# Designing a minibinder for archaeal ribosomal protein uL29

The surface covered by this binder is a helical face of uL29, an archaeal protein of the large ribosomal subunit. Lysines and arginines line much of it, around a strip of less polar side chains. The binder, 92 residues long, meets it with three helices and a loop.

Target sequence: MAKLKKNKIKEMSLDEKMKKLEEYKSELAYQRSLLATGNTTDSPGKIGSLKKTIARLKTFINLDLREEQYM

Starting binder sequence: SDDDDDEEEERTLAILLEFDDEELDEFFETLQEEAAAILNAGNSSDKRRIITLLRNTKKAAKKQLKNKKVSKRRKKILREILKFAQKILKAQ

Predicted starting complex, target first:
Amino acid sequence: MAKLKKNKIKEMSLDEKMKKLEEYKSELAYQRSLLATGNTTDSPGKIGSLKKTIARLKTFINLDLREEQYM
Amino acid sequence: SDDDDDEEEERTLAILLEFDDEELDEFFETLQEEAAAILNAGNSSDKRRIITLLRNTKKAAKKQLKNKKVSKRRKKILREILKFAQKILKAQ
Repeated sequence: MAKLKKNKIKEMSLDEKMKKLEEYKSELAYQRSLLATGNTTDSPGKIGSLKKTIARLKTFINLDLREEQYM
Repeated sequence: SDDDDDEEEERTLAILLEFDDEELDEFFETLQEEAAAILNAGNSSDKRRIITLLRNTKKAAKKQLKNKKVSKRRKKILREILKFAQKILKAQ
């Protein structure tokens, strides 16, 4: 769930990438709220893995937005 | 530069400013992988896109390095990004 491989990201349309980004951001917010209230996250390192996946996805979205805006 | 270049430059800066140190490391790793792949075997459109990203990343890293509030650890990451981008852009 938390980690997407770059090959799978490359297969996604820009729309799909943006929708997935919002899903991961919501999951990250949920996991952070568990920590803020003293609860244990579902698994160790899940927040870190989510952050890395979000950063990777944002990187690919940045590349794609130029294409969509100019083509 | 024209209006479209400024908008892309600001978009890249905004994205990088949102990253914490761990996210910035992941961005750097992804950038290195994609630059290698695209510059070796990409079409001309993809090459232009990665070169534009490298140029805007260079500018964003320079701006962040001027901020004295940036941590020592983050500065180290930004300098590596800057060095990488400069090296690739010079070779083009």

The target's less polar strip includes A55, T59, F60 and L63. It is flanked by K6, K10, K51, R56 and K58, and leads toward N62, L65 and R66.

All structures here are computed, and all effects on binding are estimates that no experiment has tested. Each trial makes replacements in the best design so far and is compared with it.

## Trial 1: E7A and E8Q

Replacing E7 with alanine and E8 with glutamine in helix 1 is predicted to strengthen binding. Position 7 has no lasting target contact in either form. The binder's E8 forms a salt bridge with target R66, whereas Q8 stays against R66 and hydrogen-bonds to the backbone of target N62. An amide can donate a hydrogen bond that a carboxylate cannot, which may help, although the two replacements are not tested separately. Both are carried forward.

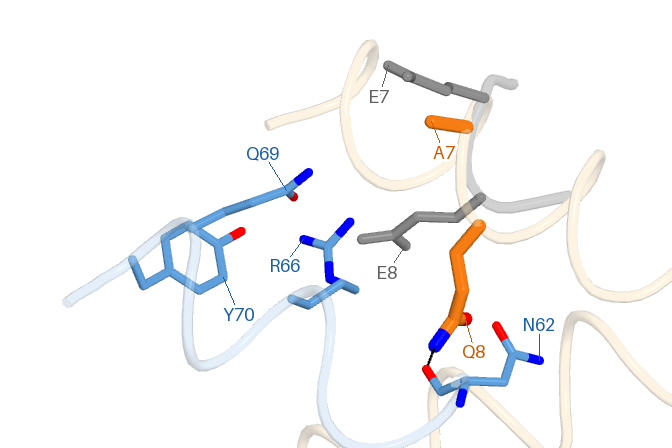
E8Q and E7A near target N62, R66, Q69 and Y70, with old side chains in gray, new ones in orange and target residues in blue. In every panel, a dashed line is a polar contact in that particular model; the description keeps to bonds found in a majority of the models.

## Trial 2: R11M and T30Q

R11M in helix 1, combined with T30Q in helix 2, gives a large predicted loss. Beforehand, the binder's R11 lies against target L65, and its T30 against target T59 and F60. The variant cannot be placed reliably on the target, so its contacts are unknown. Glutamine may be too long for the threonine's site, but R11M could also be responsible. Neither is kept.

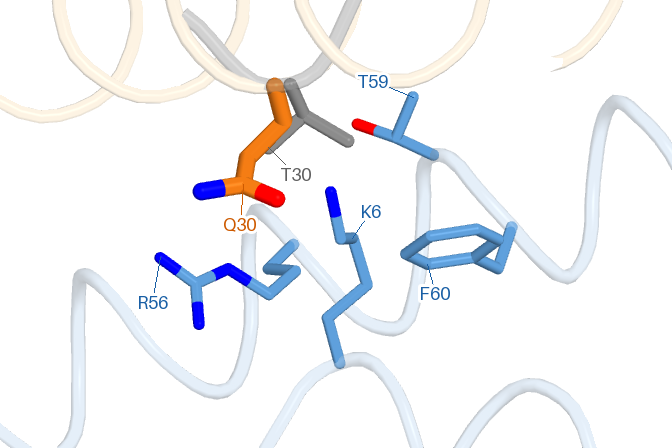
T30Q near target K6, R56, T59 and F60, with the variant laid onto the earlier design's pose.

## Trial 3: L53F and K75R

With L53F in helix 3 and K75R in helix 4, predicted affinity is essentially unchanged. The binder's L53 touches target L63, and the larger phenylalanine also reaches N62 and R66. Position 75 stays off the interface. Meanwhile, a hydrogen bond from binder T12 to target N62 disappears. Wider contact brings no net benefit here, and the best design so far stands.

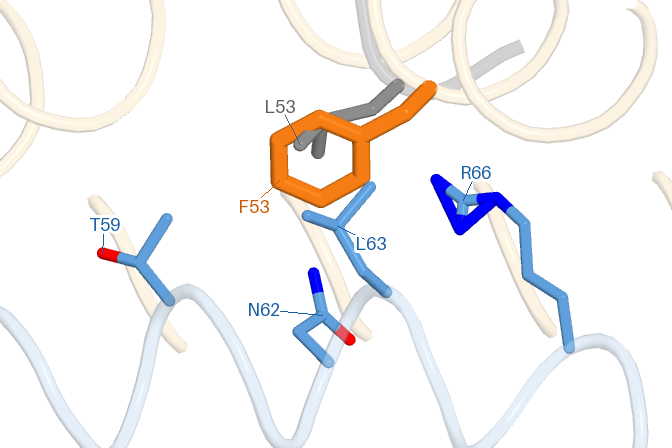
L53F beside target T59, N62, L63 and R66.

## Trial 4: I15S and E22N

The variant carrying I15S in helix 1 and E22N in helix 2 underperforms badly in silico. The binder's I15 rests against target N62, while the small serine only grazes K58 and N62. Binder E22 forms a salt bridge with target K51 and touches K52, but the neutral asparagine holds neither. Other contacts rearrange too, and T12 loses its bond to target N62. Lost nonpolar bulk and lost charge pairing are both plausible causes. The pair is discarded.

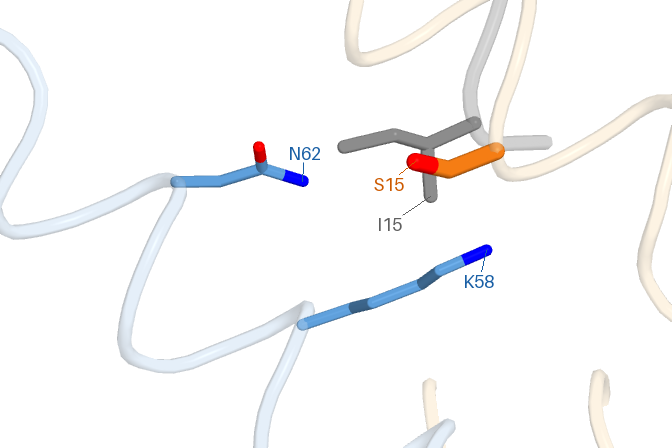
I15S beside target K58 and N62.

## Trial 5: T12H and T30K

Introducing T12H in helix 1 and T30K in helix 2 is predicted to weaken binding sharply. The original threonines have distinct roles: T12 hydrogen-bonds to target N62, and T30 fits against target T59 and F60. No dependable binding arrangement emerges for the variant, which is dropped. As in trial 2, a longer side chain at position 30 accompanies the loss. That suggests limited room, though each case includes a second replacement.

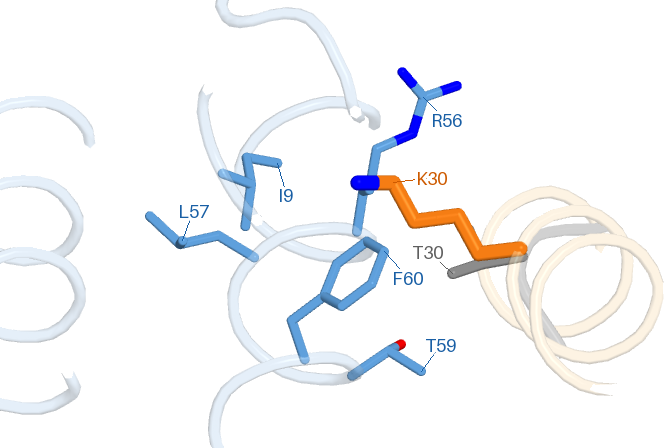
T30K near target I9, R56, L57, T59 and F60, with the variant superimposed on the earlier design's pose.

## Trial 6: D4A and E23M

D4A in helix 1 and E23M in helix 2 together yield a predicted gain. The binder's D4 only brushes target R66 and Q69, and alanine lets that contact go. E23 lies against target K51 and A55 without forming a salt bridge. Methionine keeps those neighbors and reaches I54 as well. A flexible, nonpolar chain probably suits this patch better than an unpaired charge, although D4A may contribute. Both join the best design so far.

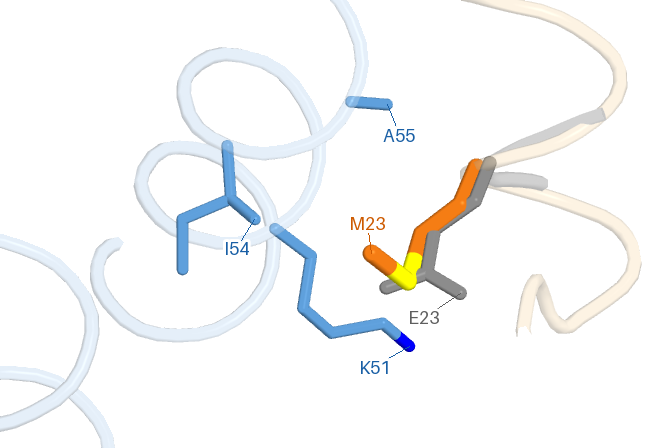
E23M against target K51, I54 and A55.

## Trial 7: A37E and K87S

A37E in helix 2, paired with K87S in helix 4, produces no clear predicted change. The binder's A37 makes no sustained contact, whereas glutamate forms salt bridges with target K6 and K10. Position 87 is away from the target in both designs. Binder E34 already pairs with these lysines, so another acid may add little. The replacements are not adopted.

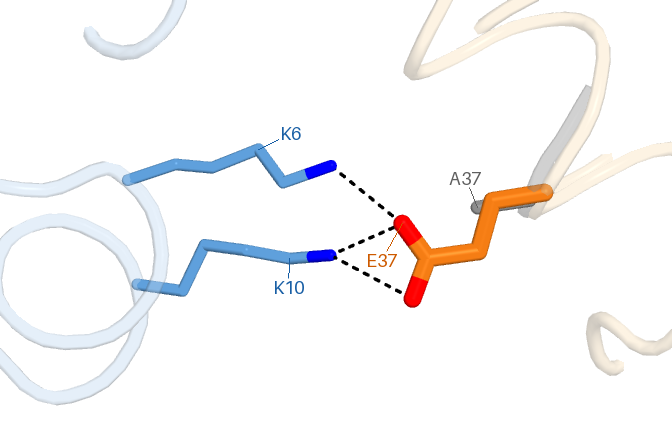
A37E near target K6 and K10.

## Trial 8: R11K and R49I

Predicted affinity decreases steeply with R11K in helix 1 and R49I in helix 3. In the current model, the binder's R11 hydrogen-bonds to target N62 and touches L65, and lysine retains only the L65 contact. Binder R49 lies against target R66, while isoleucine touches L63, R66 and E67. The missing hydrogen bond, or a nonpolar group among charged neighbors, could matter, but the contacts do not settle the cause. Both arginines stay.

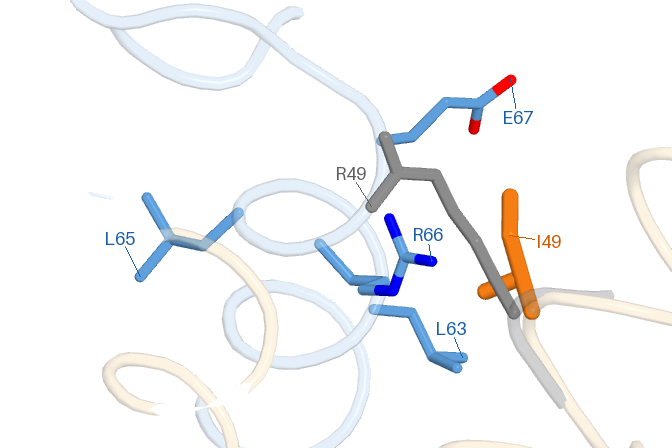
R49I among target L63, L65, R66 and E67.

## Trial 9: D2H and Q8R

The helix 1 replacements D2H and Q8R perform about as well in silico as the best design so far. Position 2 has no regular partner on the target. The binder's Q8 now only skims target N62, and arginine is similarly loose near L65 and E67. Position 8 thus appears peripheral, and the backbone hydrogen bond of trial 1 is not a constant feature. Neither replacement is retained.

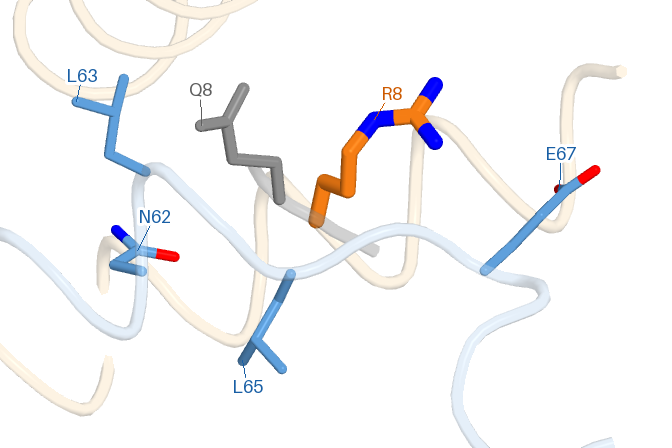
Q8R near target N62, L63, L65 and E67.

## Trial 10: R11S, T12I and L53F

Combining R11S and T12I in helix 1 with L53F in helix 3 leaves predicted binding roughly level. Serine at position 11 preserves the hydrogen bond to target N62 but gives up L65. Isoleucine lacks the hydroxyl through which binder T12 bonds to N62, and it makes only marginal contact. F53 adds target N62 to its contact with L63. Gains and losses may cancel, but neither R11 nor T12 appears indispensable. The set is left behind.

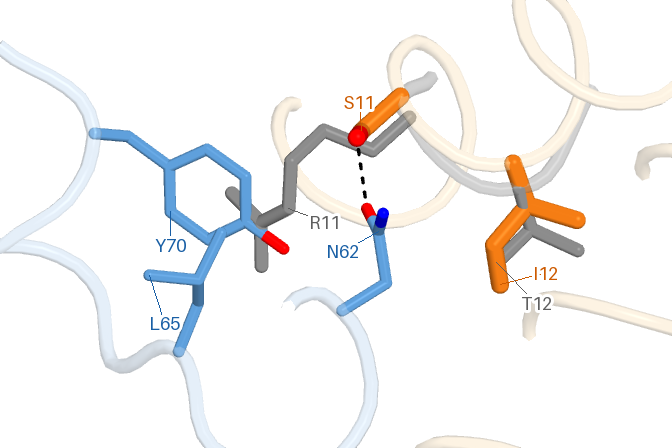
R11S and T12I near target N62, L65 and Y70.

## Trial 11: M23I and L53I

Placing isoleucine in helices 2 and 3, through M23I and L53I, causes a large predicted loss. Binder I23 still touches target K51 and A55 but no longer reaches I54, while I53 remains against target L63. The binder also shifts on the target, and its E22 loses the salt bridge to K51. Isoleucine branches close to the backbone, so its shape may fit poorly at either site even though it is nonpolar. M23 and L53 remain.

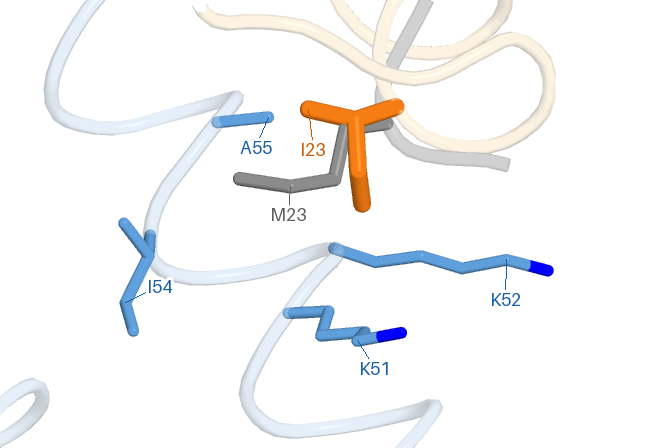
M23I beside target K51, K52, I54 and A55.

## Trial 12: F19Y and R49K

F19Y in the loop after helix 1, together with R49K in helix 3, is predicted to weaken binding greatly. The binder's F19 covers target A55 and K58. Tyrosine stays on A55 and hydrogen-bonds to its backbone, but leaves K58. At position 49, lysine exchanges arginine's contact with target R66 for a salt bridge with E67. New polar bonds may not repay the lost packing. Position 49 also changes in trial 8, making it a suspect without isolating it. Neither replacement goes forward.

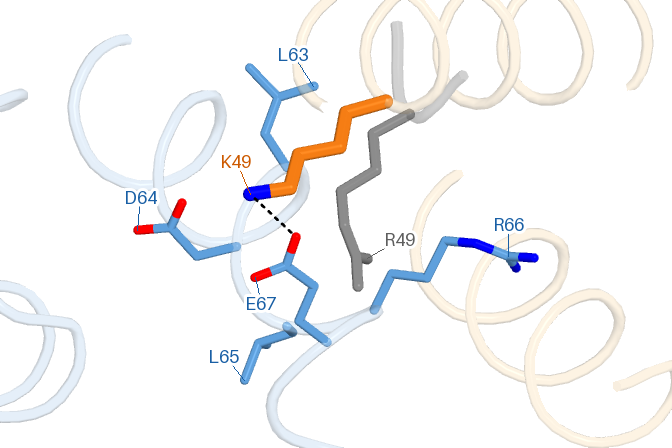
R49K near target L63, D64, L65, R66 and E67.

## Trial 13: R11A, I15M and K47R

With R11A and I15M in helix 1 and K47R in helix 3, the design outperforms the best design so far in silico. Alanine gives up R11's hydrogen bond to target N62 and only lightly touches N62 and L65. Where binder I15 meets N62, methionine extends across target K58, T59 and N62. Position 47 remains off the interface.

The broader reach of M15 is a plausible explanation, consistent with the predicted loss involving serine in trial 4, though it is not tested alone. The missing hydrogen bond at position 11 also looks unlikely to explain trial 8 by itself. All three replacements are carried forward.

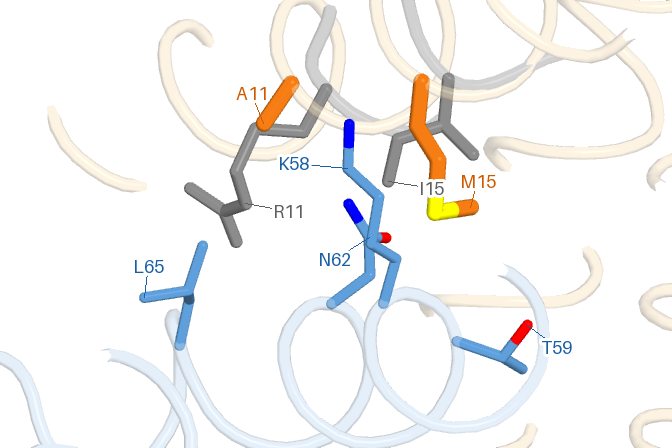
I15M and R11A beside target K58, T59, N62 and L65.

## Trial 14: D5S, E26P and F27V

A large predicted loss follows D5S in helix 1 with E26P and F27V in helix 2. Position 5 does not engage the target. The binder's E26 lies along target K52, A55 and R56 and forms a salt bridge with R56. Proline loses R56 and, lacking a backbone NH, may also distort the helix. Valine touches target A55 in place of the T59 covered by F27. Binder E33 picks up a salt bridge to R56, apparently without compensating. The variant is set aside.

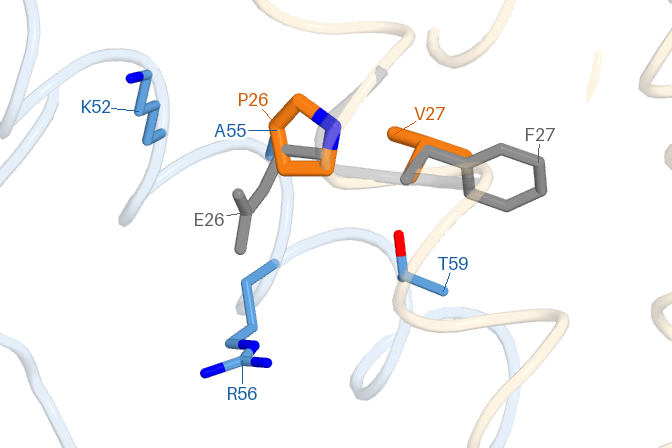
E26P and F27V facing target K52, A55, R56 and T59.

## Trial 15: T12I, L53F and K75R

T12I in helix 1, L53F in helix 3 and K75R in helix 4 make little difference to predicted affinity. Isoleucine abandons T12's hydrogen bond to target N62, F53 touches N62 as well as L63, and position 75 stays clear of the target. Elsewhere, binder M15 loses N62, R49 loses L63, and E34 gains L63 while losing its salt bridge to K6. The contacts appear to be redistributed without net benefit, and nothing is adopted.

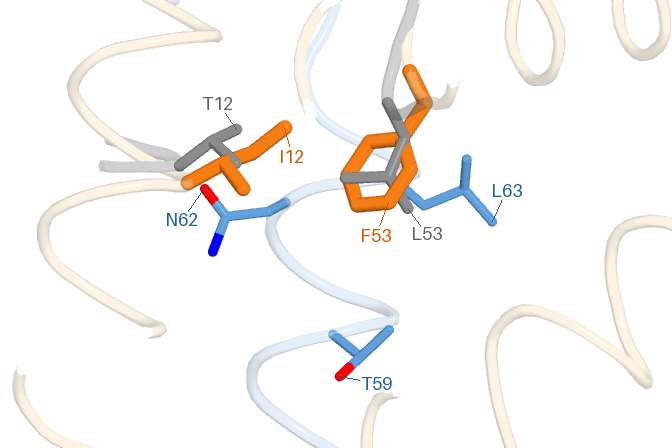
L53F and T12I near target T59, N62 and L63.

## Trial 16: D3A, L17K and L53F

Adding D3A and L17K in helix 1 and L53F in helix 3 gives neither a clear predicted gain nor a loss. Positions 3 and 17 make no persistent target contact before or after. Phenylalanine spreads across target T59, N62 and L63, where leucine meets only L63, and binder E34 also gains L63. The contacts do not explain why this added coverage fails to help. The best design so far is unchanged.

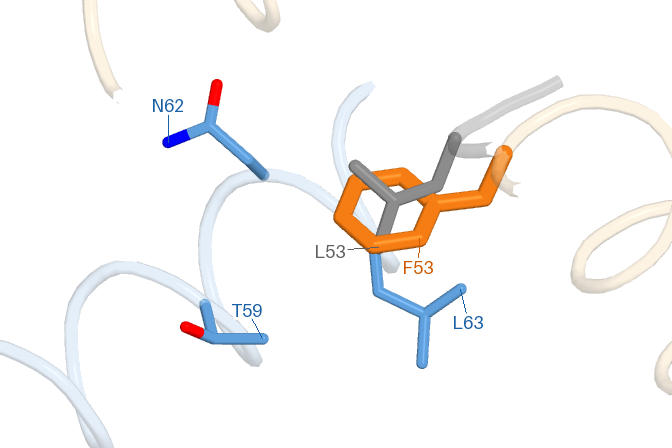
L53F against target T59, N62 and L63.

## Trial 17: T52R and L53F

The adjacent helix 3 replacements T52R and L53F leave predicted affinity about where it is. Neither residue at position 52 holds on to the target. F53 again extends from target L63 to T59 and N62, while binder E34 gains L63 and the backbone of A11 hydrogen-bonds to N62. Across its different combinations, phenylalanine appears tolerated at position 53 without offering an advantage. The pair is not kept.

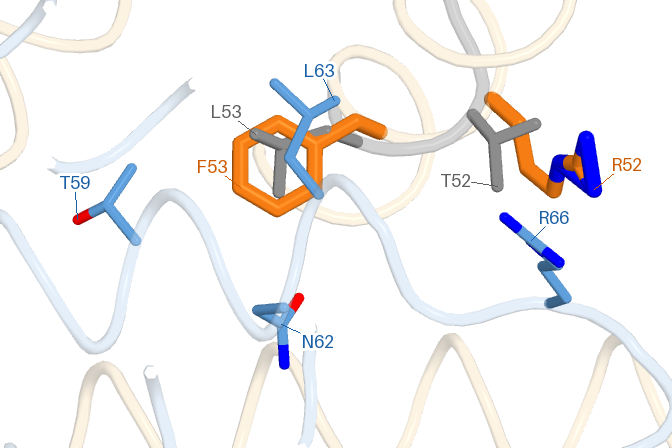
L53F and T52R near target T59, N62, L63 and R66.

## The final design

The overall best is the design from trial 13, carrying D4A, E7A, E8Q, R11A, I15M, E23M and K47R. It far outperforms the starting design in silico, and its interface is predicted with confidence.

Final binder sequence: SDDADDAQEEATLAMLLEFDDEMLDEFFETLQEEAAAILNAGNSSDRRRIITLLRNTKKAAKKQLKNKKVSKRRKKILREILKFAQKILKAQ

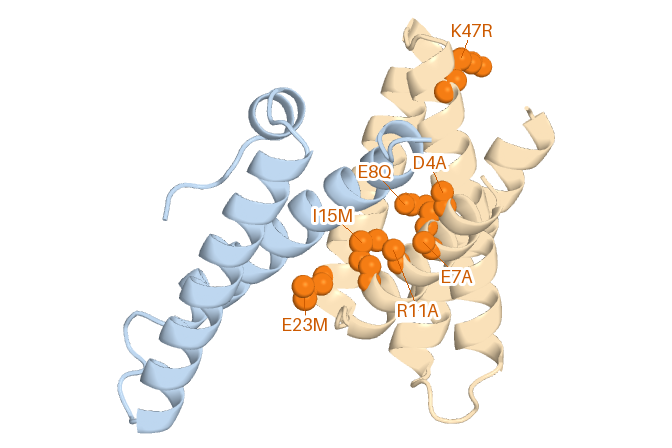
The whole final complex, with the target in pale blue, the binder in pale orange and side chains that differ from the start as orange spheres.

## What this target wants from a binder

The predictions favor close, largely nonpolar coverage of the target helix running from K51 to L63. Flexible methionines suit binder position 15, across target K58, T59 and N62, and position 23, against K51, I54 and A55. Binder F19 covers A55 and K58, F27 covers T59, and the compact T30 meets T59 and F60. Binder R49, I50 and L53 gather around target L63.

Around this strip, the favored design answers positive charges with acids. Binder E18 pairs with target K58, D20 and E22 with K51, E26 with R56, E33 with K6, and E34 with K6 and K10. Binder T12 hydrogen-bonds to target N62 but appears replaceable, and position 11 can be small.

Because replacements come in groups, the cautions are inferences. The predictions disfavor variants that shrink position 15 while neutralizing 22, lengthen position 30, put isoleucine at 23 and 53, or combine proline at 26 with valine at 27. Both variants that replace R49, one of which also carries F19Y, are disfavored as well. An extra acid at 37 or a larger ring at 53 adds contacts without a predicted gain, so the models favor a well-fitted side chain over one that simply touches more of the target.